Researcher: The target is phosphoribosyl-ATP pyrophosphatase from Methylibium petroleiphilum.

Target sequence: MSGDDTLARLAAVIESRRGGDPEASYVARLFHKGTDAILKKVGEEATEFVMAAKDGDRPKIVAEAADLWFHAMVALAHFGLTPAQVLAELERREGQSGLEEFALRKVRGREAESTKESGP

Starting minibinder: GESIDEYFERKYANPDSRNPLPILRYAVNSVAYYRRRGRNPTVGEMKRFIRENYGAVASDKLLRRFARVLLGSERLYEAFKALAEVFRR

Computed backbone of the complex, before any changes:
Amino acid sequence: MSGDDTLARLAAVIESRRGGDPEASYVARLFHKGTDAILKKVGEEATEFVMAAKDGDRPKIVAEAADLWFHAMVALAHFGLTPAQVLAELERREGQSGLEEFALRKVRGREAESTKESGP
Amino acid sequence: GESIDEYFERKYANPDSRNPLPILRYAVNSVAYYRRRGRNPTVGEMKRFIRENYGAVASDKLLRRFARVLLGSERLYEAFKALAEVFRR
Repeated sequence: MSGDDTLARLAAVIESRRGGDPEASYVARLFHKGTDAILKKVGEEATEFVMAAKDGDRPKIVAEAADLWFHAMVALAHFGLTPAQVLAELERREGQSGLEEFALRKVRGREAESTKESGP
Repeated sequence: GESIDEYFERKYANPDSRNPLPILRYAVNSVAYYRRRGRNPTVGEMKRFIRENYGAVASDKLLRRFARVLLGSERLYEAFKALAEVFRR
């Protein structure tokens, strides 16, 4: 399944835990504890990821990246945001770069076409 | 399998997956102490400093992991120093 589908499913699971029993759900407990607890987990997992990278432990790098992404998604949900909005922003940046390259290539292509027409 | 809640409950209950960050501030402070005196500490010196100044025990394995970050890159040292202040308690 695509990565977009996975992020959407995880976002839905995270949202379903809002207002839930903190004794029954890790995610519900994070929401219950609030902003600083959630943000602390984001910082902790980012640190774990850096340490795994410096260890050169490829499976652990992936595991810690997953933990970091997950807690970032909890933080997004806590602020009323979604991973889809993050993906849309990344796509916007990619599109802006592509439009700039396309425009530049179009100018160069027009100049090349003028030279071609002059030649024959 | 395992639900997301079950995964994290298991992970954080497992001592082998123990989060190293409760000791991060102590490790940063041990490095800062020796660097003010013109050199980097050994792992043994970090361990002794942490025990003597905080009453805490950190394994050699954990301290070698911290050393790879704190002693291997000035930029990462400064970043971890900043993070340790955020996690200060």

Modeller: All structures and binding outcomes here are computed, not measured.

Researcher: The first candidate is R65L. Binder R65 lies against target M51 and forms a salt bridge with D55, close to the similarly charged K60. What does leucine do?

Modeller: It scores far below the starting design, which remains the parent. No reliable pose emerges, but losing the salt bridge probably costs more than any relief from repulsion.

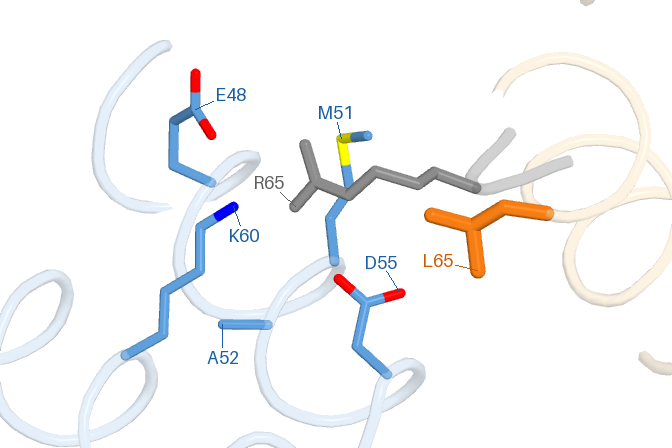
R65L overlaid on the parent's pose near M51, D55 and K60, with the old side chain gray, the new one orange and target residues blue. Each close-up shows one of several predicted models, with close polar atoms joined by dashes; some don't hold up in repeat predictions, and the text doesn't count them.

Researcher: What about L76E, where the binder's leucine rests against target K54?

Modeller: Computed binding goes down, so leucine stays. The pose is uncertain. Glutamate could pair with lysine's charged tip, but this position may prefer nonpolar contact with its hydrocarbon stem.

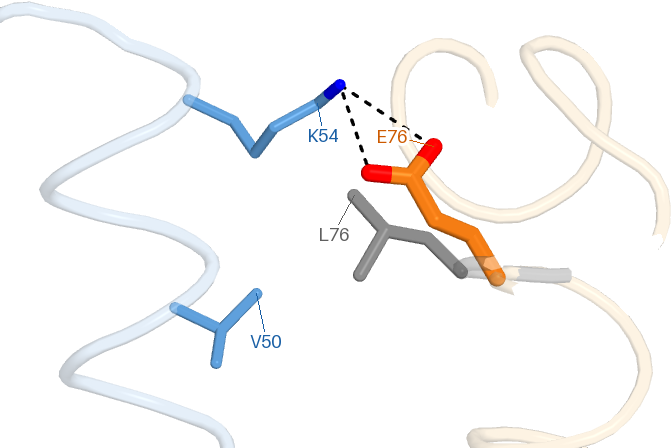
L76E beside target V50 and K54.

Researcher: In the binder's second helix, P20 touches target E48. How does P20L fare?

Modeller: It ranks far higher and becomes the parent. Leucine spreads across target E44, T47 and E48, plausibly covering the carbon portions of these polar side chains. Elsewhere, binder Y7 gains packing and a hydrogen bond with target D67, while binder Y12 loses its hydrogen bond to target K41.

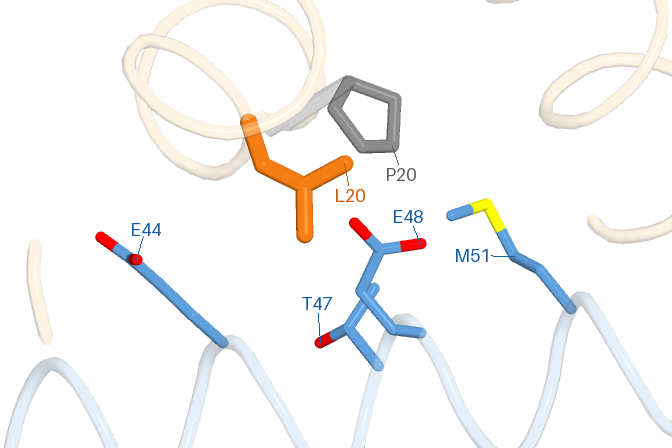
P20L facing target E44, T47, E48 and M51.

Researcher: And Y7N, at the tyrosine that now meets target D67?

Modeller: That is predicted to destabilize the complex, and tyrosine is kept. Asparagine makes no lasting target contact. It can form hydrogen bonds, but is probably too short to do so here.

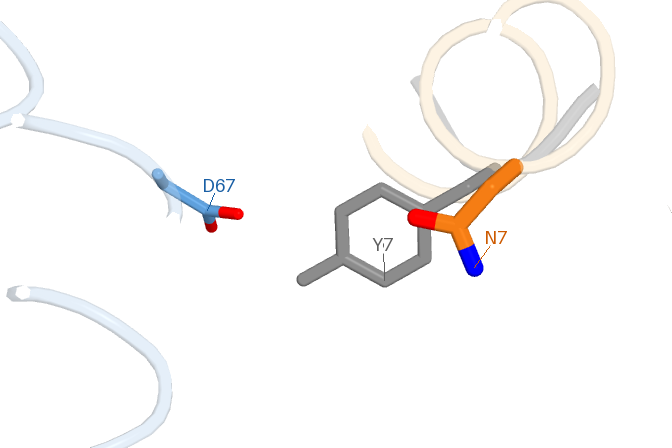
Y7N near target D67.

Researcher: Binder L62 only grazes target M51. Does L62V matter?

Modeller: It scores below the parent and is dropped. Valine loses even that light contact. Its branching next to the backbone also suits helices less well, which may contribute.

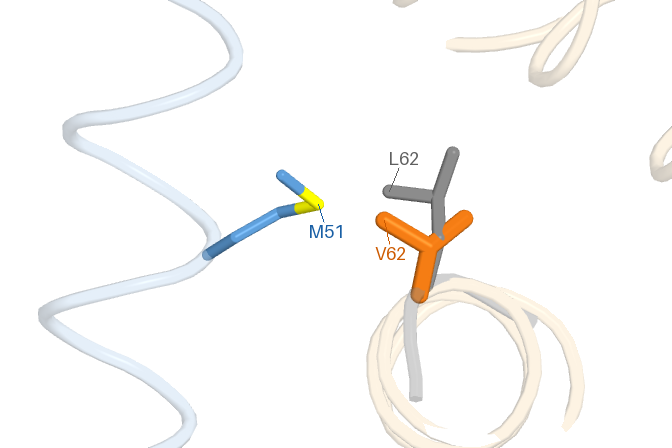
L62V beside target M51.

Researcher: Binder F66 also sits against target M51. What happens with F66M?

Modeller: Computed binding goes up, making this the new parent. Methionine only brushes M51, so the contacts don't explain the gain. A flexible chain might fit among its neighbours more easily than the ring.

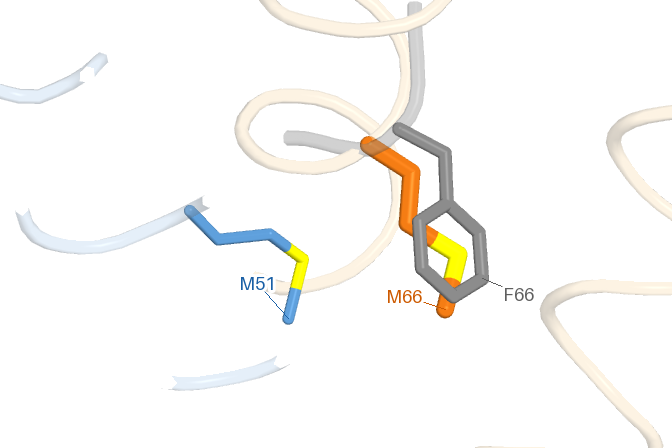
F66M next to target M51.

Researcher: Next is D5E/R65K/L83A. Binder D5 forms a salt bridge with target R17 and hydrogen bonds with S25 and the backbone of Y26 and V27. Binder R65 meets target M51, D55 and K60, while binder L83 skims target G43 and T47.

Modeller: This candidate ranks far lower, and the parent stands. Binder E5 keeps the aspartate's interactions, but K65 loses the salt bridge to target D55, and binder A83 has no stable contact. Positive charge alone may not suffice at 65, though the three effects can't be separated.

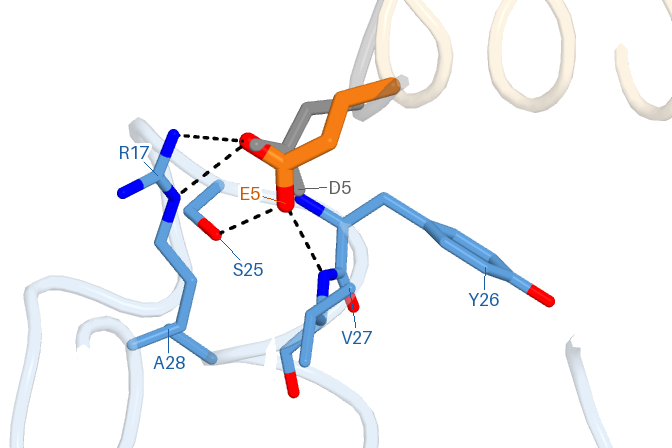
D5E among target R17, S25, Y26 and V27.

Researcher: How about K11S/L21G/R65F? Binder K11 pairs with target E45, E64 and D67, binder L21 lies against target K40 and E44, and binder R65 bridges to target D55.

Modeller: Computed binding drops sharply, and none of these is kept. With no dependable pose, the cause is open. Serine and phenylalanine remove charges that faced acidic partners, while glycine removes packing and may loosen the helix.

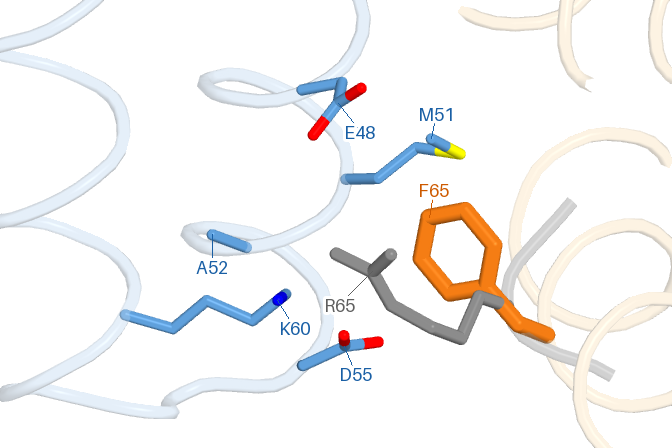
R65F overlaid on the parent's pose near target M51, D55 and K60.

Researcher: Then comes E9W/L20K/L21E. Binder E9 touches target Y26 and pairs with R29, and the two leucines together cover target K40, E44, T47 and E48.

Modeller: It scores far below the parent and is set aside. Tryptophan spreads over target E23 through Y26 and R29, without the salt bridge. Neither binder K20 nor E21 holds a contact, binder Y7 leaves target D67, and binder K11 loses target E45. Lost leucine packing is a plausible cause, though not isolated.

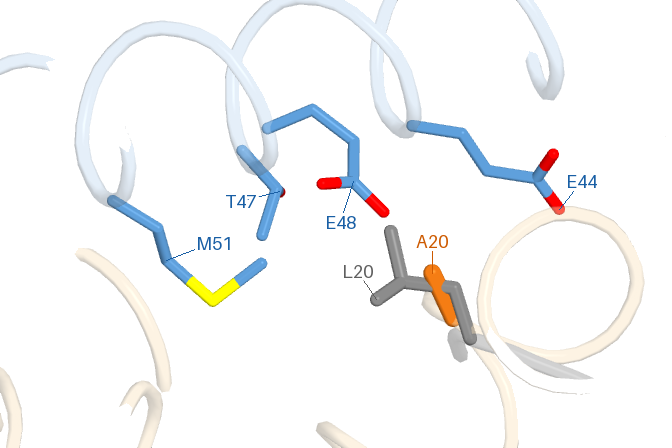
L20A, the replacement discussed next, near target E44, T47, E48 and M51.

Researcher: To keep the order straight, L20A comes just before that triple replacement, from the same parent. What does it do to the leucine's position over target E44, T47 and E48?

Modeller: It ranks lower, so leucine stays. Alanine only brushes target E48, and binder L76 loses contact with target V50. A methyl group is probably too small to cover this patch.

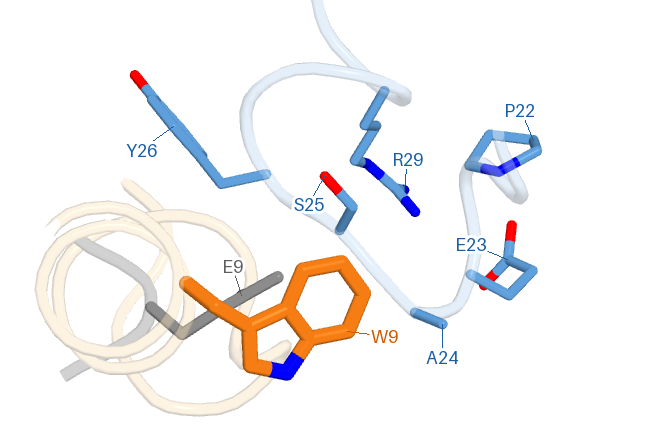
E9W, from the triple replacement, near target E23, A24, S25, Y26 and R29.

Researcher: What of F8Y/L21E/R65W? Binder F8 nestles among target Y26, D67, F70 and H71. Binder L21 covers target K40 and E44, and binder R65 meets target M51, D55 and K60.

Modeller: The combination is predicted to destabilize the complex greatly, leaving the parent unchanged. No trustworthy pose is available. The added hydroxyl might crowd the aromatic site, glutamate might repel target E44, and tryptophan cannot form a salt bridge.

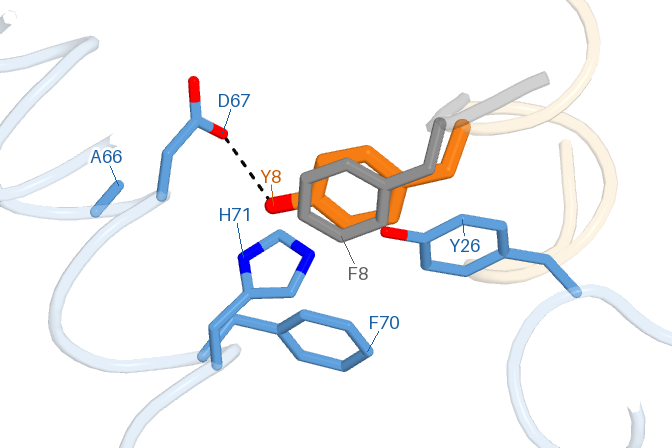
F8Y among target Y26, D67, F70 and H71.

Researcher: In L20I/K61R/R75E, the leucine lies over target E44, T47 and E48, while binder K61 and R75 have no persistent target contact. How does it compare?

Modeller: It scores above the parent, and all three replacements carry forward. Isoleucine keeps those contacts and adds target M51. Binder V69 also gains target V50, and binder F87 gains target G43. Binder R61 sits near the positive target K60, and binder E75 stays clear of the interface. Improved packing is plausible, but no single replacement can take the credit.

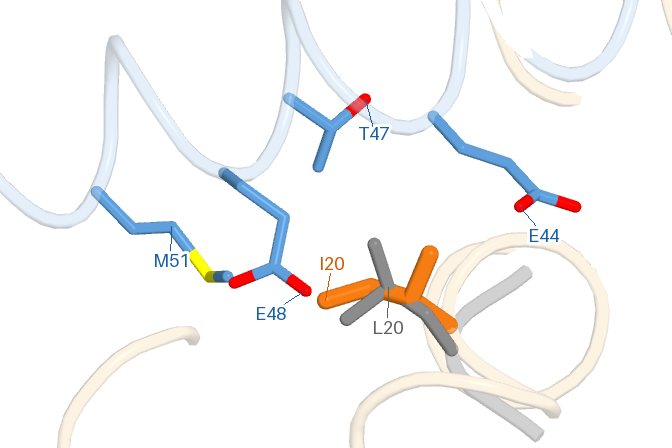
L20I facing target E44, T47, E48 and M51.

Researcher: E78R reverses a binder charge that has no regular partner on the target. Any effect?

Modeller: Computed binding is about the same, and the parent is retained. Arginine finds no partner either, which probably explains the tolerance.

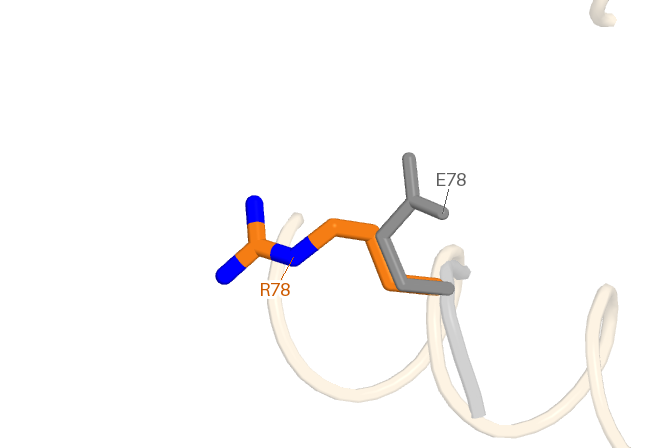
E78R, with no target residue close enough to draw.

Researcher: I20P restores the original proline where isoleucine spans target E44, T47, E48 and M51. What follows?

Modeller: It ranks far lower, so isoleucine remains. Proline still touches the first three but misses M51. Binder Y7 stops packing against target D67, although binder K11 starts to, and binder Y12 regains its hydrogen bond to target K41. Leucine also outranks proline without reaching M51, so proline's rigid backbone or smaller surface may matter more than that one contact.

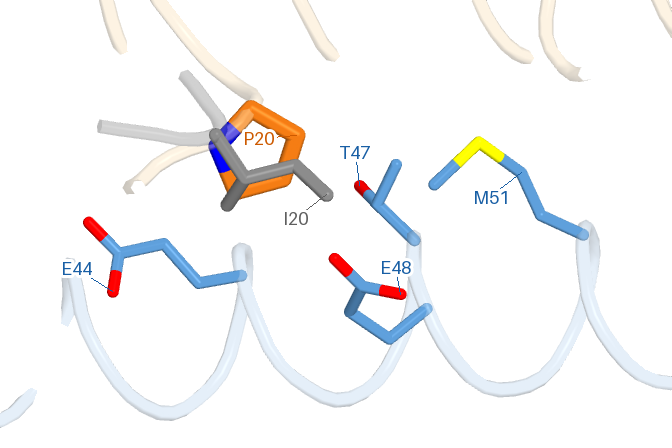
I20P beside target E44, T47, E48 and M51.

Researcher: And S17Y, where the binder's serine lightly touches target E44 and E48?

Modeller: It scores about level with the parent and isn't adopted. Tyrosine rests on target E48 and hydrogen bonds to K60, while binder L62 loses its packing against target M51. The gains and losses may cancel.

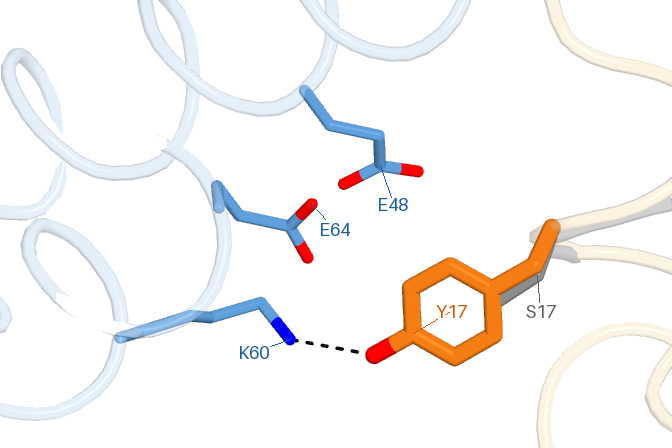
S17Y near target E48, K60 and E64.

Researcher: What about S17K/R65W/L83Q? Besides that serine, it replaces binder R65, now bridging to target E48 and D55 and lying on M51, and binder L83, which grazes target G43 and T47.

Modeller: Computed binding goes down steeply, and the parent stays. Binder K17 pairs with target E48 and E64, though close to K60, and binder Q83 just skims target T47. Tryptophan packs and hydrogen bonds with target M51 and D55, but arginine's salt bridges are gone. Binder I20 and L62 also lose target M51, and binder V69 loses target V50. The bulky ring may disturb this cluster, though the other replacements could contribute.

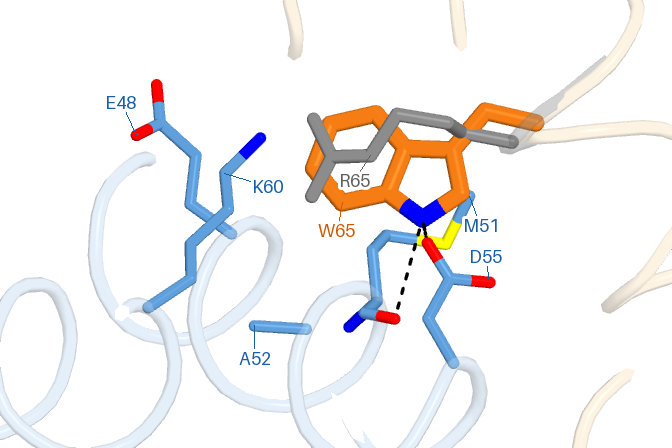
R65W near target E48, M51, D55 and K60.

Researcher: Which design is best overall?

Modeller: The one carrying P20I/K61R/F66M/R75E relative to the start. It ranks far higher than the starting design, and its interface is predicted with confidence.

Final sequence: GESIDEYFERKYANPDSRNILPILRYAVNSVAYYRRRGRNPTVGEMKRFIRENYGAVASDRLLRRMARVLLGSEELYEAFKALAEVFRR

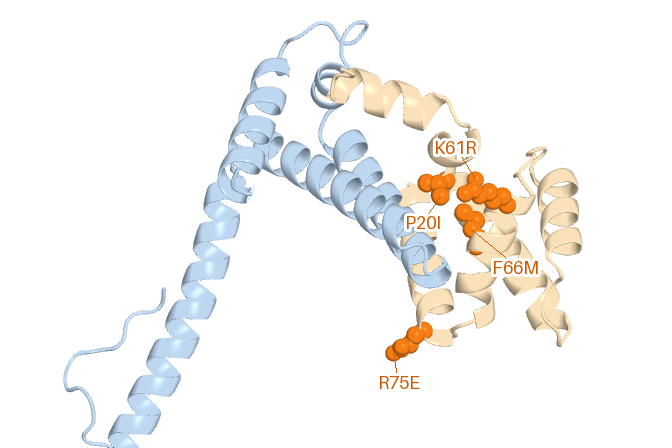
The final complex, with the target pale blue, the binder pale orange and side chains that differ from the start as orange spheres.

Researcher: So what does this target want from a binder?

Modeller: The predictions favor a sizeable aliphatic side chain at binder position 20, leucine or isoleucine rather than proline or alanine, over target E44, T47 and E48. They also favor binder Y7 reaching target D67, binder L76 against target K54, and binder L62 and M66 near target M51. Arginine appears best at 65, pairing with target D55. Every candidate replacing it scores far lower, although only R65L isolates that position.

The modelled interface also rests on the binder's first helix, where I4, F8 and Y12 pack around target Y26 and F70, and binder D5, E9 and K11 meet opposite charges. Binder R68 adds a salt bridge, and L21, V69, F80 and F87 supply nonpolar contact. None of these is tested alone.

The predictions argue against shortening the packing side chains, giving up salt bridges, or swapping a leucine for a charged residue merely because the target is charged nearby.